# Minibinder substitutions against phosphopantetheine adenylyltransferase

The target was a bacterial phosphopantetheine adenylyltransferase.

Target sequence: MHVVYPGSFDPFTNGHLDVVRRASRLFDKVTVAVLHNPNKLSSFMFSVGERMQIIRASVADMDNVEVDAFDGLLADYMRARGARIIVKGLRAVSDYEYELQMAHLNRQLNPEVETLFILAATRWSFISSSMIKEIARHGGDVSRFVPEPTLKALNAHFGRSGEG

Starting minibinder sequence: MKRRSKRAVKYIALAMQLADSGLIPEEEAEKLIAYRIENEEEIEARYGKEPTYEELLEEARKILEEVGVDFEKYRDYIERVADALLQL

Modelled complex:
Amino acid sequence: MHVVYPGSFDPFTNGHLDVVRRASRLFDKVTVAVLHNPNKLSSFMFSVGERMQIIRASVADMDNVEVDAFDGLLADYMRARGARIIVKGLRAVSDYEYELQMAHLNRQLNPEVETLFILAATRWSFISSSMIKEIARHGGDVSRFVPEPTLKALNAHFGRSGEG
Amino acid sequence: MKRRSKRAVKYIALAMQLADSGLIPEEEAEKLIAYRIENEEEIEARYGKEPTYEELLEEARKILEEVGVDFEKYRDYIERVADALLQL
């Protein structure tokens, strides 16, 4: 059974990694589908290539996980891949009502698709990529919240030697 | 418990979908969502409980133009999303 875990992953966090690891244990194949940034791109901290490299390095110990990029409607990407299952993570800060609406929207756009939710570990419940970027921008230590490849990328982005 | 209006839910889903497709930043979607939640009662009182197809298209146009994305390039995408939202 093949599942797709879509997201921006700007950057990839320990919360994201937890979802991927849980999915890799439950399913035969997991595709981490990184959202391409087709607009003028200044809104992303990392390029799609950088985000894919970070994720590949972070999941390298999982033989059944691959990384891909897509743009446009997720429902169309699922159709093009012949994939039927979207995996989303739920955190304590997630708005389940909104994620349920997105699941309904994706099924409306592609009736072959279903959405499964994986509960994130409690320790990652309040972590978002936006929060990580803000803490790091102000020189805060994010080493506990992100995988090592993400930490290296953040330190490089801000011009820092990562003594943590 | 106060039930969120269909107008608010559908506009929030539109903003999330645009971010999930990479057409707008996640931070921009978060602002749009917060606006819809904070002003739900005023907006519903003024514009009603259910959006029209044309209202969803105009909102998408404004959102995309604000971030410098050409609406016409993505018109087919937006029309499919609006149709799907109205089926919900």

All structures and effects on binding were computed from structure predictions, and none was measured.

## 1. Q17->E

In the binder's first helix, Q17 lay against M102 and L105 of a target helix. Replacing it with glutamate left predicted affinity essentially unchanged, and the starting design remained the baseline.

E17 kept the same partners. Glutamine and glutamate have nearly the same shape, so the contact probably relied on their shared hydrocarbon stem, with the new charge making little difference.

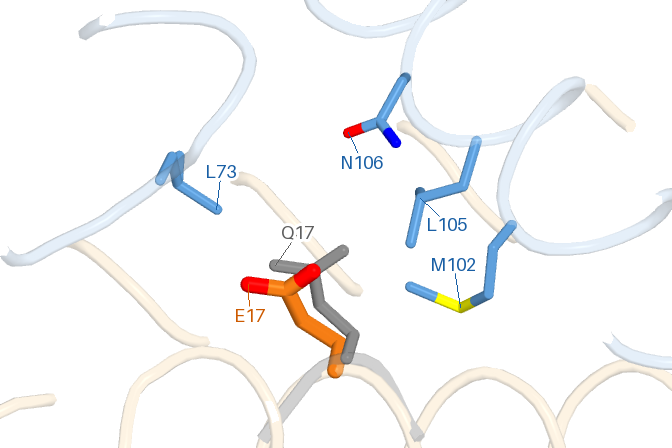
Q17->E beside target L73, M102, L105 and N106, with the old side chain in gray, the new one in orange and target residues in blue. The close-ups each come from a single predicted structure, whose polar contacts are dashed; the description keeps to bonds found in a majority of the models.

## 2. L23->H + A84->L

The backbone of binder L23, in the loop after the first helix, formed a hydrogen bond with target N39. A84, in the binder's fourth helix, rested against target Q108 and L109. The double mutant was strongly disfavored by the calculation and was dropped.

It could not be placed reliably on the target, so its contacts were unknown. Leucine may have been too bulky for the space that alanine occupied, or histidine may have disturbed the loop. The two effects could not be separated.

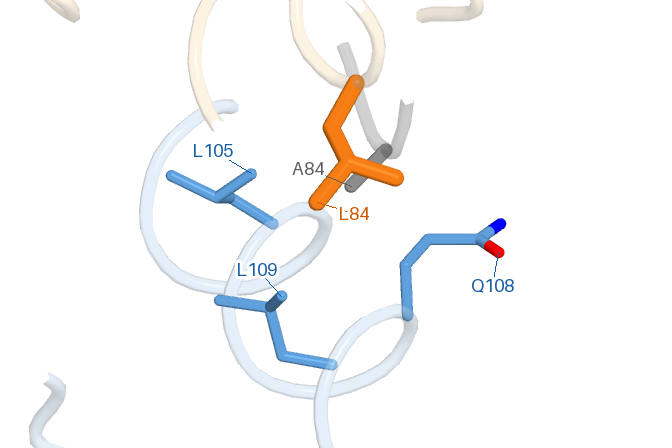
A84->L with target L105, Q108 and L109.

## 3. M16->V + R80->E

M16, in the binder's first helix, contacted target Y98 and M102. R80, in the fourth helix, formed a salt bridge with target D76 while also lying near the positive charge of target R79. Predicted affinity decreased sharply with these substitutions, and the baseline stood.

No dependable binding geometry emerged. Valine is shorter than methionine and less suited to a helix, while glutamate would face D76 with a like charge, despite possible attraction to R79. Either change could have been responsible.

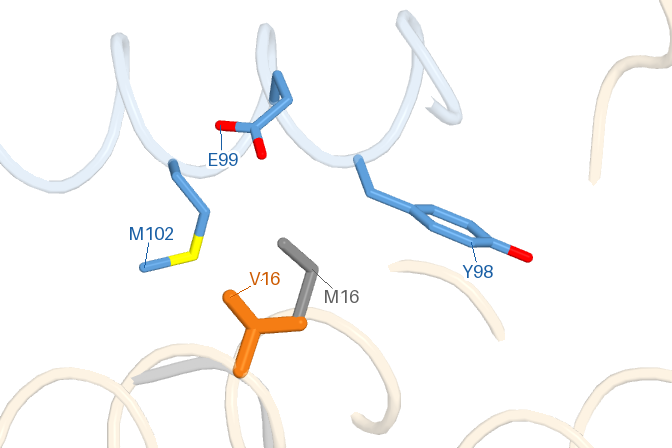
M16->V laid onto the earlier design's pose, with target Y98, E99 and M102.

## 4. R80->T + L88->V

This mutant altered binder R80, the partner of target D76, together with the binder's last residue, L88, which leaned on target H104. It was far inferior by the score and was not kept.

Its position on the target was too uncertain for contacts to be assigned. Threonine has neither the reach nor the charge for a salt bridge, and valine offers less hydrophobic surface than leucine. Both losses were plausible causes, but neither was isolated.

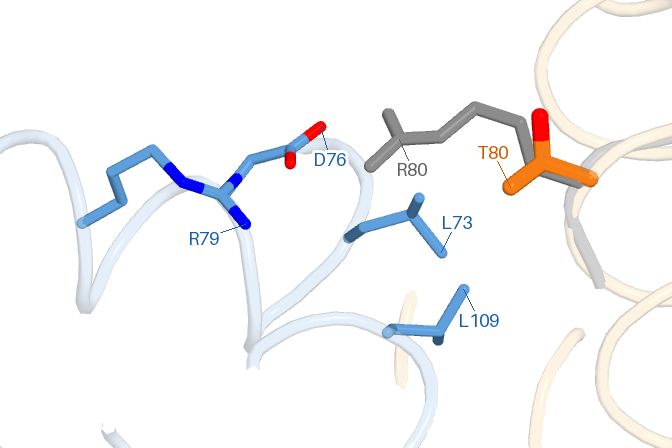
R80->T superimposed on the earlier design's pose, with target L73, D76, R79 and L109.

## 5. D20->M + E26->Q

Binder D20, late in the first helix, only grazed target L35, F70 and M102. E26, in the second helix, was hydrogen-bonded to target S8. The calculation rated the mutant about level with the baseline, which was retained.

M20 merely brushed L35, and Q26 had no persistent partner. The added hydrophobic side chain apparently found little to cover, and the bond to S8 seemed dispensable here, although a small gain and a small loss might have canceled.

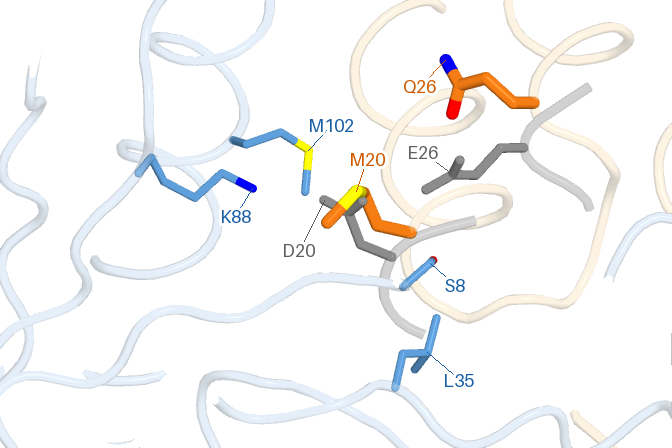
D20->M + E26->Q with target S8, L35, K88 and M102.

## 6. L23->S

Binder L23, the loop residue whose backbone bonded to target N39, was changed on its own. The substitution was expected to reduce affinity and was discarded.

S23 made only glancing contact with N39, and the hydrogen bond was gone. Serine has the same backbone groups as leucine, so the effect was probably indirect. The leucine side chain may have held the loop in a shape that presented its backbone to the target.

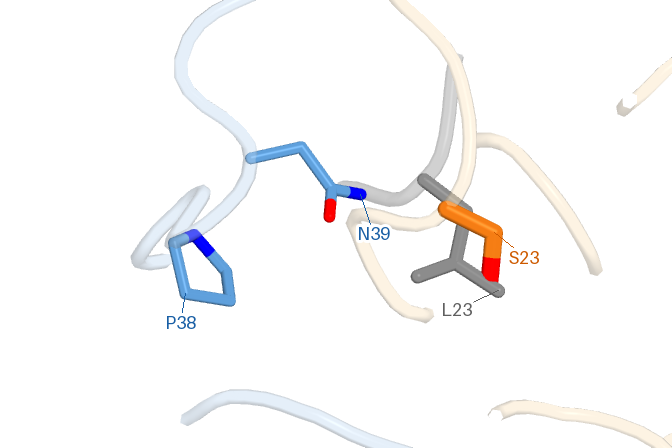
L23->S with target P38 and N39.

## 7. M16->I + A84->G

Binder M16 sat against target Y98 and M102, and binder A84 against target Q108 and L109. Changing both was predicted to destabilize the complex severely, so the starting design stayed as the baseline.

The prediction did not settle on a trustworthy arrangement. Isoleucine, like the valine tried earlier, branches close to the backbone and may not reproduce methionine's flexible reach. Glycine removes alanine's methyl group and tends to loosen a helix. The share of each substitution remained unknown.

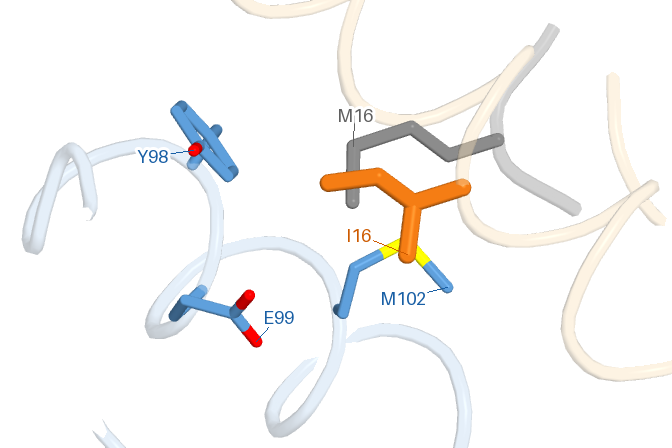
M16->I with target Y98, E99 and M102.

## 8. A13->S + Q17->I

These positions lay one turn apart in the binder's first helix. A13 was in marginal contact with target Q101 and M102, and Q17 rested on target M102 and L105. Predicted affinity increased greatly, and the mutant became the baseline with both substitutions carried forward.

S13 formed a hydrogen bond with Q101, and I17 nestled against M102 and target L109. Elsewhere, binder P25 lost its contact with target S43. A small hydroxyl group seemed well matched to the target's glutamine, as did a fully nonpolar side chain to the methionine and leucine patch. The gain could be credited only to the pair.

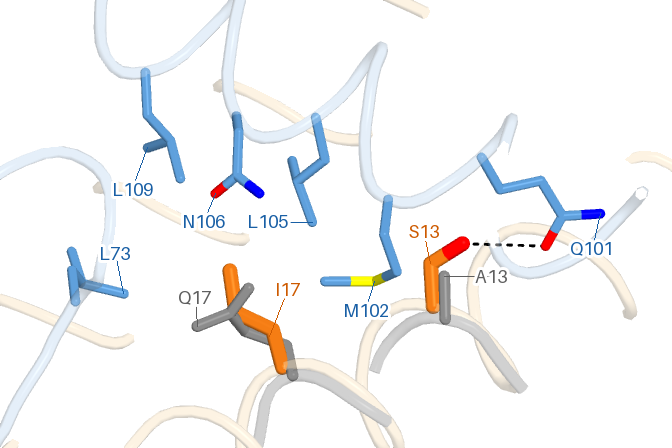
A13->S + Q17->I with target L73, Q101, M102, L105, N106 and L109.

## 9. R80->L

In the new baseline, R80 of the binder's fourth helix lay along target L109. The leucine mutant was markedly inferior by the score, and arginine was kept.

L80 scarcely reached L109, even though both side chains were hydrophobic. This single substitution showed that position 80 mattered in its own right. Arginine's long stem may have been needed to span the gap, with its charged tip suited to the neighborhood of target D76. The glutamate and threonine tried earlier also lacked that combination.

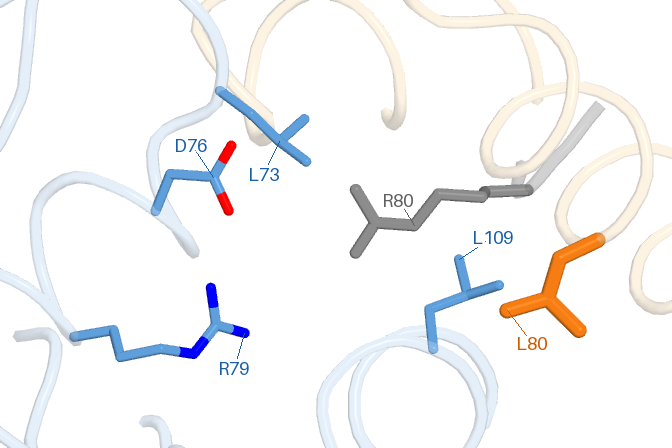
R80->L with target L73, D76, R79 and L109.

## 10. I17->K + I33->L

Binder I17 contacted target M102 and L109, whereas I33, in the second helix, had no consistent target partner in this baseline. The calculation heavily disfavored the mutant, and neither substitution was adopted.

K17 lay against M102 and L105 and hydrogen-bonded to target N106, while L33 met target Y98. Binder Q87 gained a hydrogen bond to target Q108, but the bond between binder S13 and target Q101 disappeared. The new contacts did not account for the decline. Losing the S13 bond or placing a positive charge on a hydrophobic patch may have outweighed them, though L33 could also have contributed.

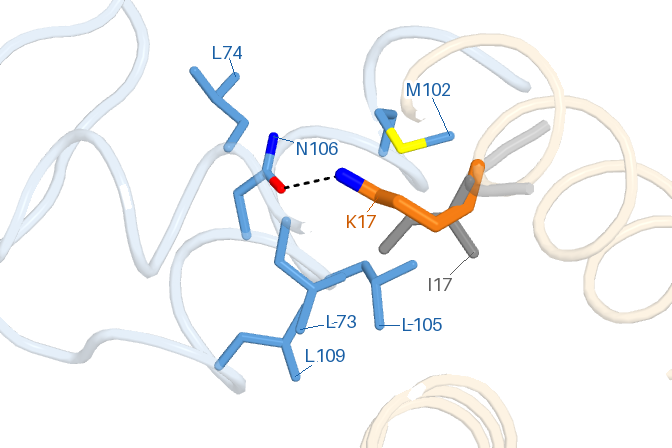
I17->K with target L73, L74, M102, L105, N106 and L109.

## 11. I12->T

I12, in the binder's first helix, rested on target Y98. With threonine in its place, the predicted stability of the complex was about the same, and the baseline did not change.

T12 formed a hydrogen bond with target Q101 instead. Threonine keeps isoleucine's branched shape near the backbone but adds a hydroxyl group, so a polar contact appeared to compensate for the lost hydrophobic one.

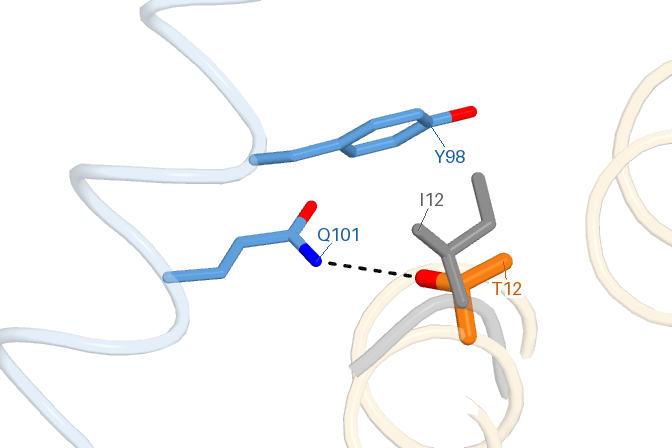
I12->T with target Y98 and Q101.

## 12. E27->R + R80->K

E27, in the binder's second helix, lightly touched target S43 and K133, and binder R80 lay along target L109. Together the substitutions were expected to reduce affinity substantially, and they were set aside.

The mutant had no credible placement on the target. Arginine at position 27 might have been repelled by K133. Lysine preserved the charge at position 80 but is shorter than arginine and lacks its flat guanidinium group. This fitted a need for arginine there, although the accompanying charge reversal left the cause open.

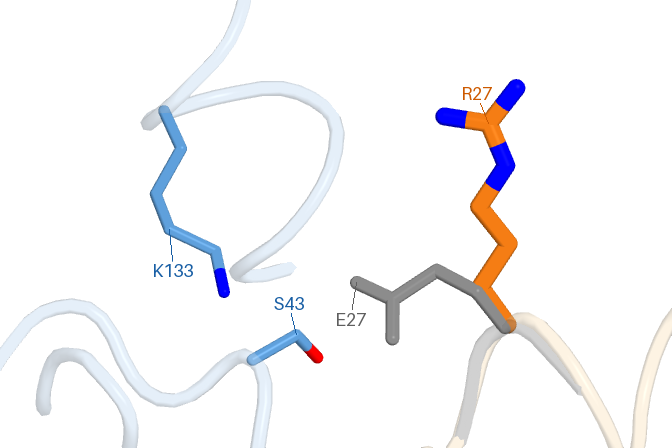
E27->R overlaid on the earlier design's pose, with target S43 and K133.

## 13. Y77->A

Y77, in the binder's fourth helix, contacted L73 in a target loop. Trimming it to alanine was predicted to stabilize the complex, and this mutant became the baseline, retaining S13 and I17.

A77 still touched L73. Binder V81 now reached that leucine too, and binder Y74 gained a hydrogen bond to target N39. Removing the large ring probably let this helix seat more closely, bringing neighboring side chains into play.

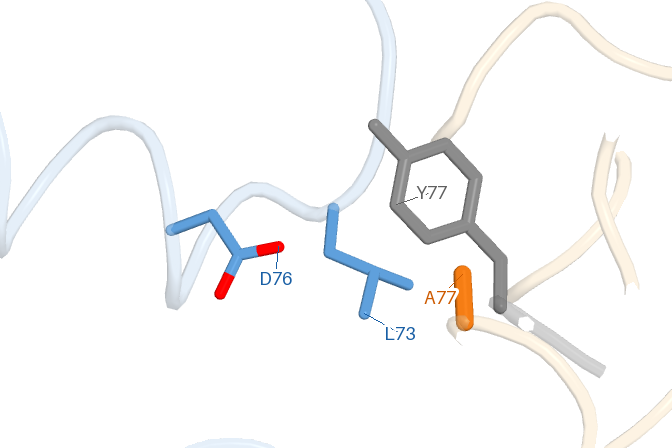
Y77->A with target L73 and D76.

## 14. I17->G

In this baseline, binder I17 sat against target L73 and L105. Predicted affinity fell steeply when it was replaced with glycine, so isoleucine was retained.

G17 only skimmed target M102. Farther away, binder V81 lost contact with target L109, and binder Q87 with target Q108. Removing the side chain probably left a gap over the hydrophobic patch and made the first helix more flexible, with effects that extended to the fourth helix.

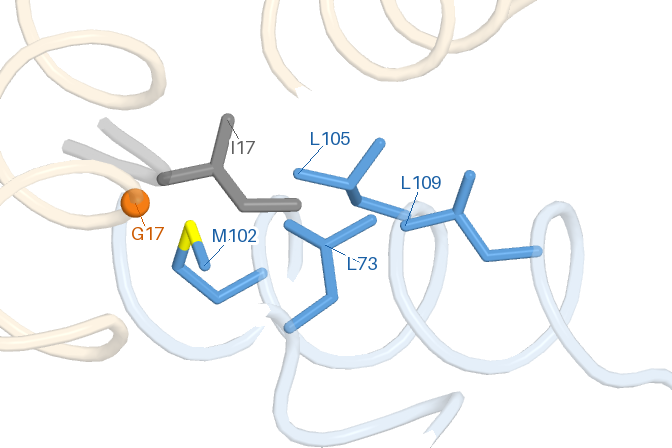
I17->G with target L73, M102, L105 and L109.

## 15. G22->N

Binder G22, in the loop after the first helix, made faint contact with target L35, H36, N37 and P38. The asparagine mutant was strongly disfavored by the calculation and was not carried forward.

N22 pressed against target L35 and F44 and hydrogen-bonded to the backbone of H36. However, binder I12 left target Y98, binder S21 lost its backbone hydrogen bond with target G72, and binder E26 lost its bond to target S8. Making room for a side chain at this close approach may have shifted the binder, trading established contacts for local ones.

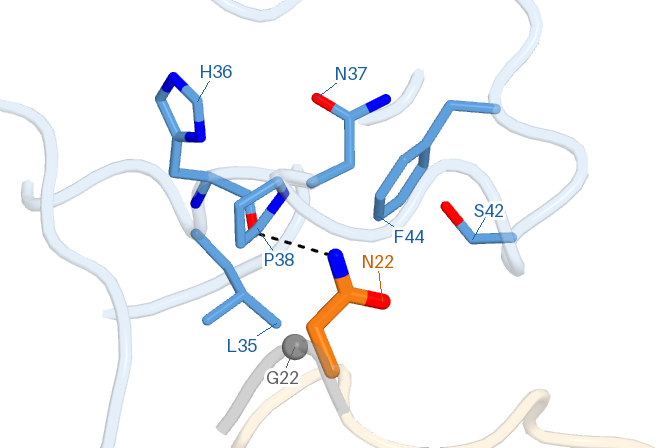
G22->N with target L35, H36, N37, P38, S42 and F44.

## What the predictions favored

The best design was mutant 13, carrying A13->S + Q17->I + Y77->A. It was far superior to the starting design by the score, and its interface was predicted with confidence.

Final sequence: MKRRSKRAVKYISLAMILADSGLIPEEEAEKLIAYRIENEEEIEARYGKEPTYEELLEEARKILEEVGVDFEKYRDAIERVADALLQL

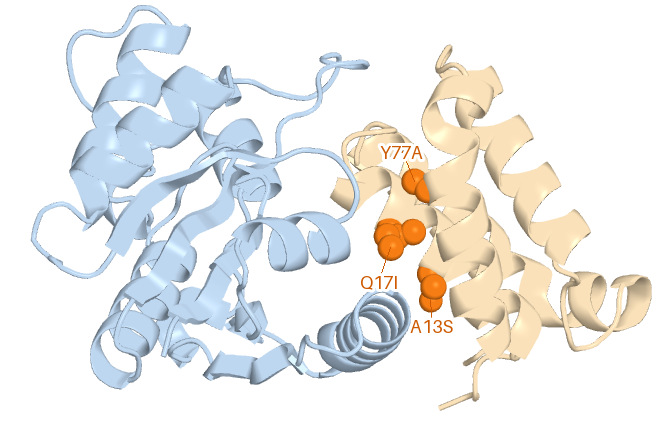
The final complex, with the target in pale blue, the binder in pale orange and the side chains that differ from the start as orange spheres.

The predictions favored hydrophobic coverage of target Y98, M102, L105, L109 and L73. The binder supplied it through I12, M16 and I17 in its first helix, I33 in its second, and A77, V81, A84, L85 and L88 toward its C terminus. Isoleucine at 17 together with serine at 13, near target Q101, gave the largest predicted gain. Position 77 was better small than aromatic, while position 12 tolerated threonine.

Around this patch, the calculation favored a long, positive arginine at binder position 80, which formed a salt bridge with target D76 in the final model. It also favored keeping G22 and L23 in the binder loop facing target residues 35 to 39. Hydrogen bonds from binder S21, E26, E27 and Y74 reached target G72, S8, S43 and N39, respectively.

The clearest changes to avoid, each predicted to reduce affinity on its own, were glycine at 17, asparagine at 22, serine at 23 and leucine at 80. Valine or isoleucine at 16, lysine at 17, and leucine or glycine at 84 were also suspect, but appeared only in disfavored pairs. A new hydrogen bond was not sufficient for a predicted gain, particularly when contacts elsewhere were lost.